# A nanobody against a Crateriforma NifU-like protein

The surface covered by this nanobody, on a NifU-like protein from Crateriforma, was largely helical. It included a charged patch, a histidine next to nonpolar side chains, and an acidic edge formed by a strand and a loop.

Target sequence: MYPPAADSSDSLDPQDDPVALVGGDDRVRDHYEDPFGLGGVDQPTHAAEISNPFTGDRVRIELRLEDGEIDEVGFHADGSVVCQAAASMLCQHVDGLAIDAVRQMTASDMVDLYGESLKPGQQKCALLPWRCLDRAIDRPLDDESDDSVVQFGGPSLGEES

Starting nanobody: QVQLQESGGGLVQAGGSLRLSCAGSGRTFGNMTVAWFRQAPGKEREFVSSIDYYGSSTVYRDSVKGRFTIARDNAANAVYLQMNSLKPEDTAVYYCAALHPLIKKTYWGQGTQVTVSS

Predicted complex (target, then binder):
Amino acid sequence: MYPPAADSSDSLDPQDDPVALVGGDDRVRDHYEDPFGLGGVDQPTHAAEISNPFTGDRVRIELRLEDGEIDEVGFHADGSVVCQAAASMLCQHVDGLAIDAVRQMTASDMVDLYGESLKPGQQKCALLPWRCLDRAIDRPLDDESDDSVVQFGGPSLGEES
Amino acid sequence: QVQLQESGGGLVQAGGSLRLSCAGSGRTFGNMTVAWFRQAPGKEREFVSSIDYYGSSTVYRDSVKGRFTIARDNAANAVYLQMNSLKPEDTAVYYCAALHPLIKKTYWGQGTQVTVSS
């Protein structure tokens, strides 16, 4: 179940607040409402897209890699507040890192990055951007790269290259 | 790589104040948790205070609560430790440390001496 779409009017009612509905704190709110990297990357060198049909979340991550470091990272996302906030947090924290540090990131690192407001039932939403990034770093865009979407968490566990 | 430079140490009388600064280099400094540690001669390095990258989660050693305040200014790429009501027991070399959640390494500065005379 997804929170209702936020109304950008003057409503301060907690029932109309999608961040409050998912138990998000002020940091989650800032990442949801003013995300880092939303809209992707100009001239990306690497990209991937992944979805979870059971949560309805879809994330695309785009990178520009230069000399083994992430020069710029960005994302597009449709879905839950948790997924979008997690994508923003992830992009902000991997921006400028060496790719080798990113390759060693674990699911536990992503859960910890999101923070203590993450409920156990929300973990799949928070992990989707991390799985997308993990794929993206190995998928160079050599002009007409494969844009196929890999589904995460569904009964069909497609092979990931 | 991240490099850290502490400043603001010195000699001060008991009851006085000092403000330490930790200037960070590198584009990832603003995403790091920054902590202050201190080490008096012959003693182990001990935690003083920390602040997360967002600036909302601060932690203090019990003996400095109410006297020390940690703050960050990401536009300046700096973290500050305001130390008020200083006591001779606060005399130590103070070190800035930075931890990125995704880099399994702690970055340390060279330290700045704080001496509190009675």

All structures and binding effects here were model predictions, and experiments might disagree. Residues are numbered sequentially along each chain, without an antibody numbering scheme.

At the start, the binder's CDR1 loop lay against target Asp71, Gln92, His93, Asp95 and Gly96. CDR2 covered target Asp26, Arg27, Asp30 and His31 and reached His93, while CDR3 met target His93, Leu97 and Met105. Both chains had an Arg27. Each round mutated the template, meaning the best design so far, and was compared with it.

## CDR3 and the surface around target His93

Round 1 combined Tyr53Trp, His100Asn and Leu102Phe, and the variant was predicted to bind far more loosely. In the template, binder Tyr53 hydrogen-bonded to target Arg27 and His31, binder His100 to the backbone of target His93, and binder Leu102 rested against target Leu97 and Met105. The variant could not be placed reliably. Larger rings or lost hydrogen bonds could have been responsible, and the mutations were dropped.

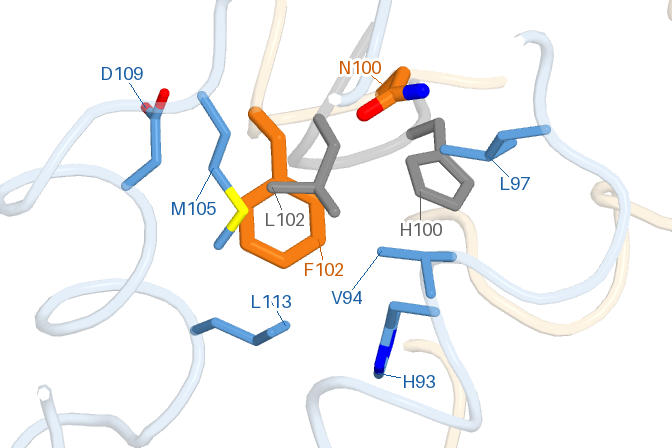
Leu102Phe and His100Asn on the template's pose, with old side chains gray, new ones orange and target residues, including His93, Leu97 and Met105, blue. Throughout, dashed lines are the polar contacts of just the one model drawn; only those that persist from model to model count as bonds in the text.

For round 2, with Tyr53Trp, His100Phe and Lys104Pro, the forecast was much worse binding, so the template stayed. No dependable complex emerged. Tryptophan lacks the hydroxyl of binder Tyr53, and phenylalanine cannot make the side-chain hydrogen bonds available to His100. Binder Lys104 had no steady contact, though proline could have reshaped its loop.

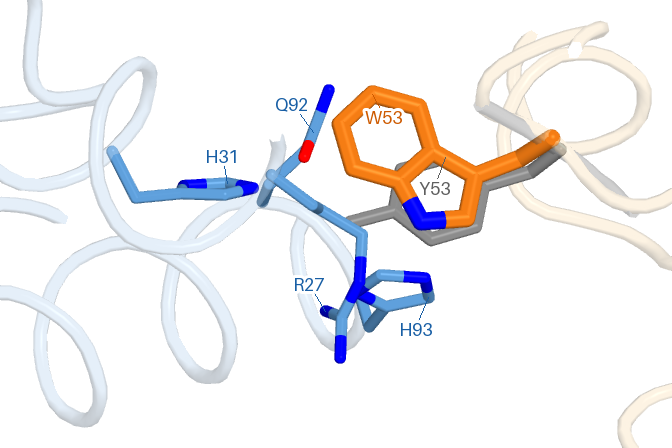
Tyr53Trp on the template's pose, among target Arg27, His31, Gln92 and His93.

In round 3, Arg27Ser, Leu102Val and Lys104Arg greatly weakened predicted binding and were discarded. Binder Arg27 had formed salt bridges with target Asp71 and Asp95, which a short, neutral serine could not replace. Valine at binder position 102 also offered less reach toward target Leu97 and Met105. The variant's placement was uncertain, and the individual effects could not be separated.

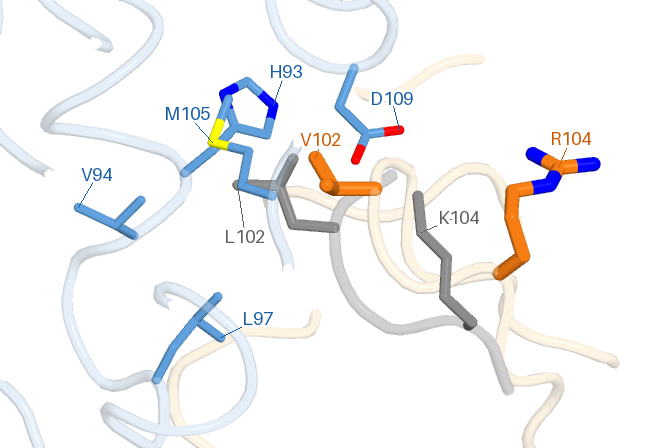
Leu102Val and Lys104Arg on the template's pose, with target His93, Leu97, Met105 and Asp109.

Round 4's variant, Leu102Glu, had far lower computed affinity than the template and was not kept. The model could not settle where it sat. Glutamate put a charge where leucine had met the nonpolar target Leu97 and Met105, and pulling a carboxylate out of water onto that surface was probably costly.

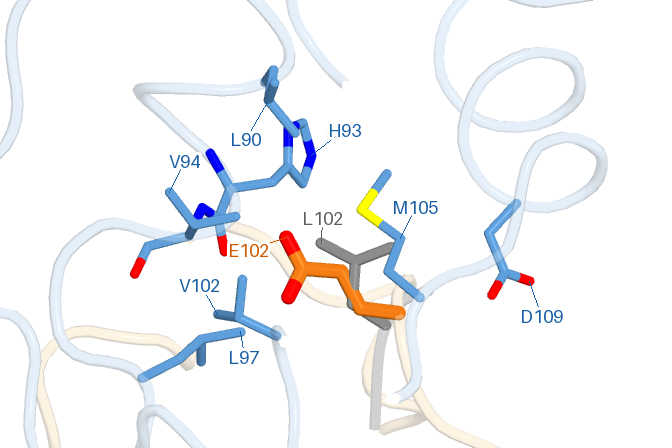
Leu102Glu on the template's pose, near target Val94, Leu97, Met105 and Asp109.

According to the model, Leu102Ile in round 5 likely enhanced binding. Isoleucine kept the contacts with target Leu97 and Met105 and added one with His93. It has the same size and nonpolar character as leucine but branches closer to the backbone, so the gain plausibly came from shape. This variant became the template.

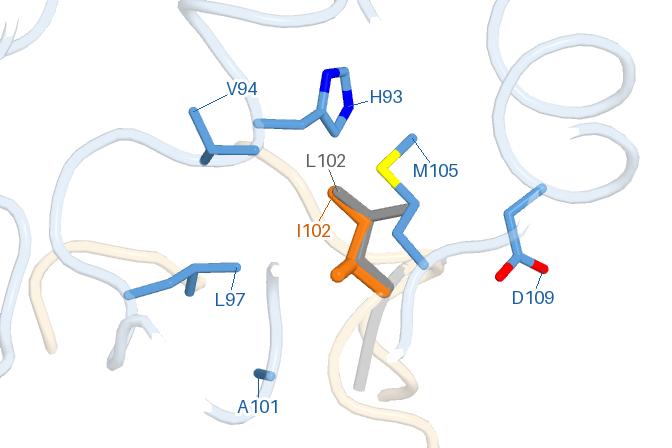
Leu102Ile beside target His93, Val94, Leu97 and Met105.

## CDR2 and the charged patch

With Tyr54Leu in round 6, the nanobody was predicted to bind more loosely. Binder Tyr54 had lain against target Asp26, Arg27 and Asp30, hydrogen-bonding to Asp30 and the Asp26 backbone. Leucine, which has no hydroxyl, kept only the contact with target Arg27, and binder Tyr53 lost its hydrogen bond to that arginine. A new contact between binder Pro101 and target Leu113 apparently did not compensate, and the template was unchanged.

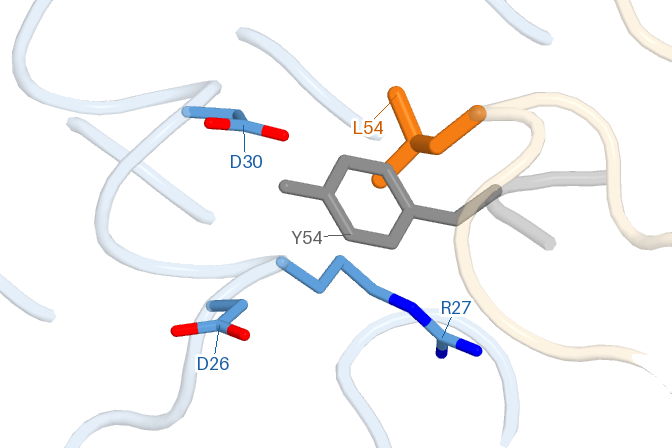
Tyr54Leu facing target Asp26, Arg27 and Asp30.

The verdict on round 7, with Asn31Ser, Tyr53Trp and Pro101Tyr, was much worse expected binding. Binder Asn31 had hydrogen-bonded to the side chain and backbone of target Gln92, and all three original residues had touched target His93. Shortening one and enlarging the others may have spoiled that fit, but there was no trustworthy arrangement to inspect. None was carried forward.

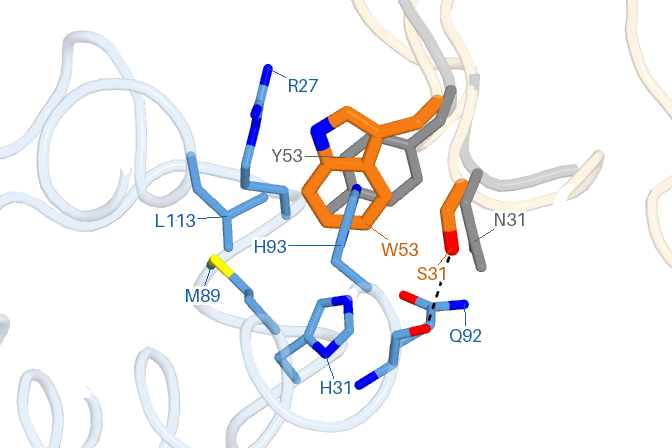
Tyr53Trp and Asn31Ser with target Arg27, His31, Gln92 and His93.

In round 8, Asn31Gly, Tyr53Phe and Tyr54Phe sharply weakened modelled binding, leaving the template as it was. The binder's position was unresolved. Both aromatic rings remained, but their hydroxyls and the asparagine amide were gone. This suggested that hydrogen bonds to the target's charged patch and Gln92 mattered collectively, although glycine could also have loosened CDR1.

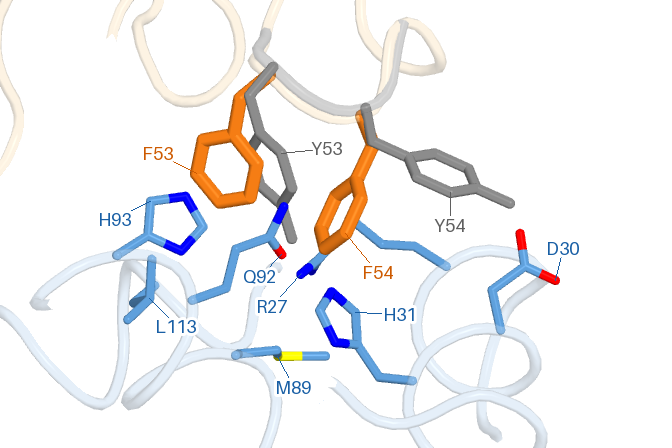
Tyr54Phe and Tyr53Phe on the template's pose, near target Arg27, Asp30, His31 and His93.

## CDR1 and the acidic edge

Round 9 changed only binder Arg27, as Arg27Leu, and predicted affinity was far lower. The template's arginine made a salt bridge with target Asp95, hydrogen-bonded to the Asp71 backbone and touched Gly96. Leucine can supply neither polar interaction, which probably explained why the variant found no convincing position. Arginine was retained.

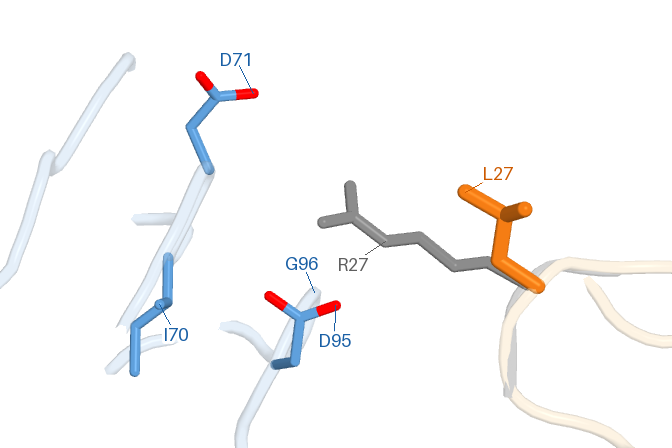
Binder Arg27Leu on the template's pose, beside target Ile70, Asp71, Asp95 and Gly96.

By the model's account, Arg27Gly, Tyr53Leu and Pro101Ala in round 10 likely diminished binding greatly. The set removed the binder's salt bridge to target Asp95 along with the tyrosine that bonded to target Arg27 and His31. The complex was poorly defined and the set was dropped. Given round 9, losing the binder's arginine might have been enough.

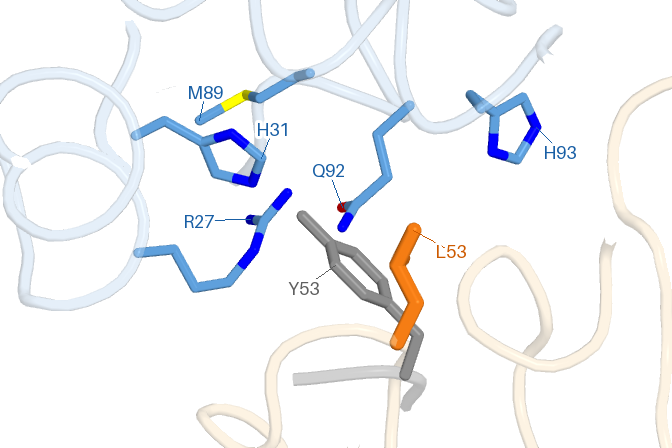
Tyr53Leu among target Arg27, His31, Met89, Gln92 and His93.

Round 11 brought Met32Tyr, Thr33Asn and Leu99Tyr, and the variant was predicted to bind more tightly. None of these positions contacted the target steadily before or after, but the binder shifted. Binder Asp52 gained a salt bridge with target Arg27, the binder's Asn31 backbone bonded to target His93, and binder Tyr53 bonded to the backbone of target Leu113.

Meanwhile, binder Arg27 lost its contacts with the target's Asp71 backbone and Gly96, and binder Asn31 no longer nestled against target Gln92. The benefit was presumably indirect, perhaps through loop shape, and could not be assigned to one mutation. All three entered the template.

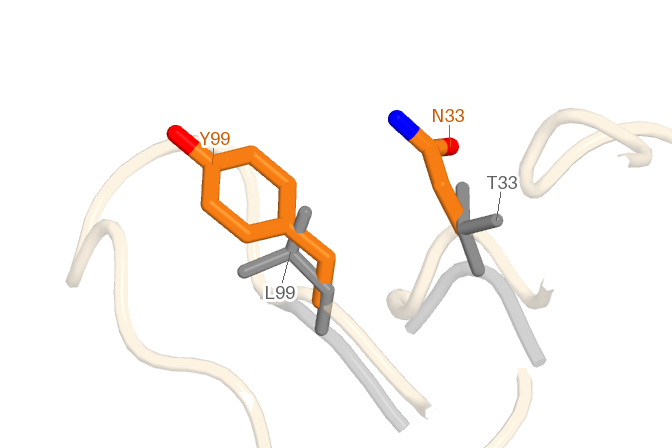
Leu99Tyr and Thr33Asn, with no target residue close enough to be drawn.

## Binder positions 54 and 101

For Asp52Glu, Tyr54Gly and Pro101Ala in round 12, the prediction was worse binding. Binder Glu52 kept the salt bridge with target Arg27, but Gly54 lost all the tyrosine's contacts, and Ala101 only grazed target Leu113.

The binder moved, restoring its Arg27 bond to the target's Asp71 backbone and bringing its Asn31 and Tyr53 against target Gln92. However, Asn31 lost its contacts with target His93, and Tyr53 its bond to target Leu113. Uncovering the charged patch was a plausible cost, and the template stayed.

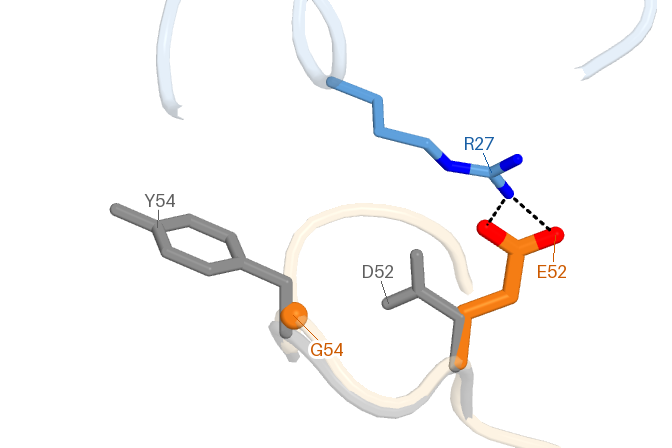
Tyr54Gly and Asp52Glu near target Arg27, with the old binder laid onto the new pose.

In round 13, Tyr54Leu, Tyr99Leu and Pro101Leu strengthened predicted binding and formed the next template. Binder Pro101 had only brushed the target, whereas Leu101 sat against target His93 and Leu113. Binder Leu54 touched target Arg27 and Asp30 without the tyrosine's hydrogen bonds, and position 99 returned to leucine, still without steady contact.

As the pose shifted, binder Arg27 regained its bond to the target's Asp71 backbone, binder Thr28 met target Asp95, and binder Asn31 moved its packing from target His93 to Gln92. The salt bridge from binder Asp52 and the bond from binder Tyr53 to target Leu113 were lost. Since Tyr54Leu alone had been unfavorable in round 6, added nonpolar contact at position 101 was a reasonable explanation, though no variant isolated it.

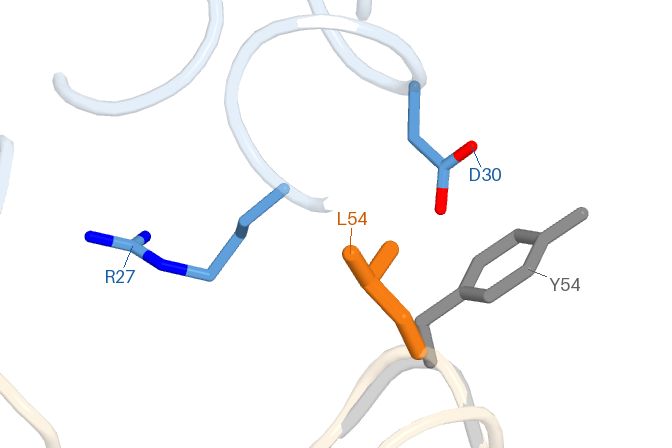
Tyr54Leu against target Arg27 and Asp30, with the old binder laid onto the new pose.

## Contacts with target His93 and Asp95

Round 14's variant, carrying Tyr53Gln, Ser56Val and Ile102Leu, had far lower expected affinity and was set aside. Binder Tyr53 had spanned target Arg27, His31, Gln92 and His93, binder Ile102 had met target His93, Met105 and Leu113, and binder Ser56 had just skimmed target Asp30. No reliable complex was obtained. Glutamine can hydrogen-bond but lacks a broad ring, and undoing round 5 may have added to the loss.

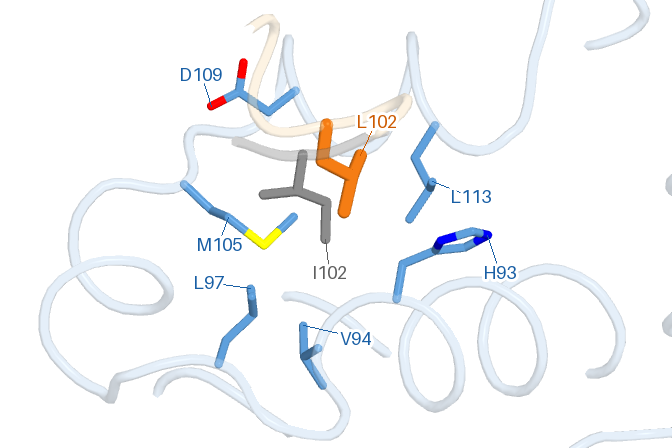
Ile102Leu on the template's pose, near target His93, Leu97, Met105 and Leu113.

The model indicated that binder Arg27Asp in round 15 likely diminished binding severely, and it was rejected. Arginine had paired with target Asp95 and bonded to the Asp71 backbone, while the variant had no clear placement. A short, negative side chain would lose those interactions and probably be repelled by the acidic edge.

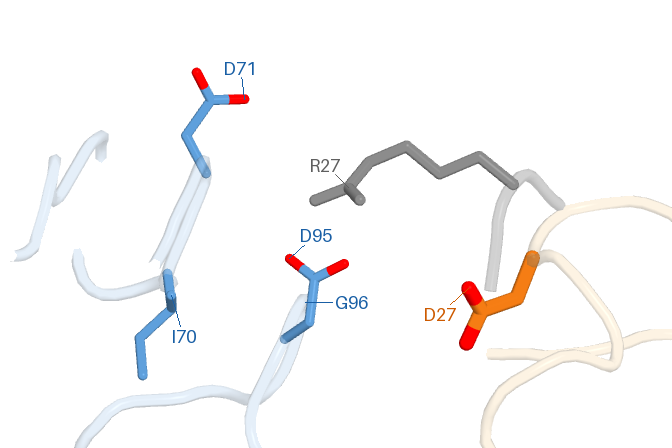
Binder Arg27Asp on the template's pose, beside target Ile70, Asp71, Asp95 and Gly96.

## The whole interface

The best design came from round 13 and was predicted to bind far better than the start. It carried Met32Tyr, Thr33Asn, Tyr54Leu, Pro101Leu and Leu102Ile.

Final nanobody: QVQLQESGGGLVQAGGSLRLSCAGSGRTFGNYNVAWFRQAPGKEREFVSSIDYLGSSTVYRDSVKGRFTIARDNAANAVYLQMNSLKPEDTAVYYCAALHLIIKKTYWGQGTQVTVSS

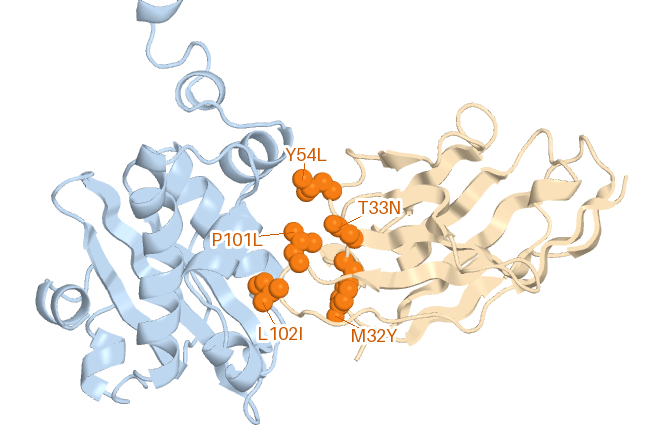
The final complex, with the target pale blue, the binder pale orange and side chains that differ from the start as orange spheres.

The predictions favored arginine at binder position 27, facing target Asp71 and Asp95, and a nonpolar CDR3 over target His93, Leu97, Met105 and Leu113. There, isoleucine did best at binder position 102, flanked by Leu101 and Ile103. Binder Asn31, Tyr53 and His100 supplied hydrogen bonds and close contact around target His93, although they were only ever replaced alongside other mutations.

At binder position 54, tyrosine beat leucine in a direct comparison, yet leucine was acceptable in a later combination. Binder Tyr32 and Asn33 belonged to a favorable set without steadily touching the target. The predictions argued against leucine or aspartate at binder position 27, a negative charge at 102 and, less conclusively, replacing Tyr53 or removing several hydrogen-bonding groups at once.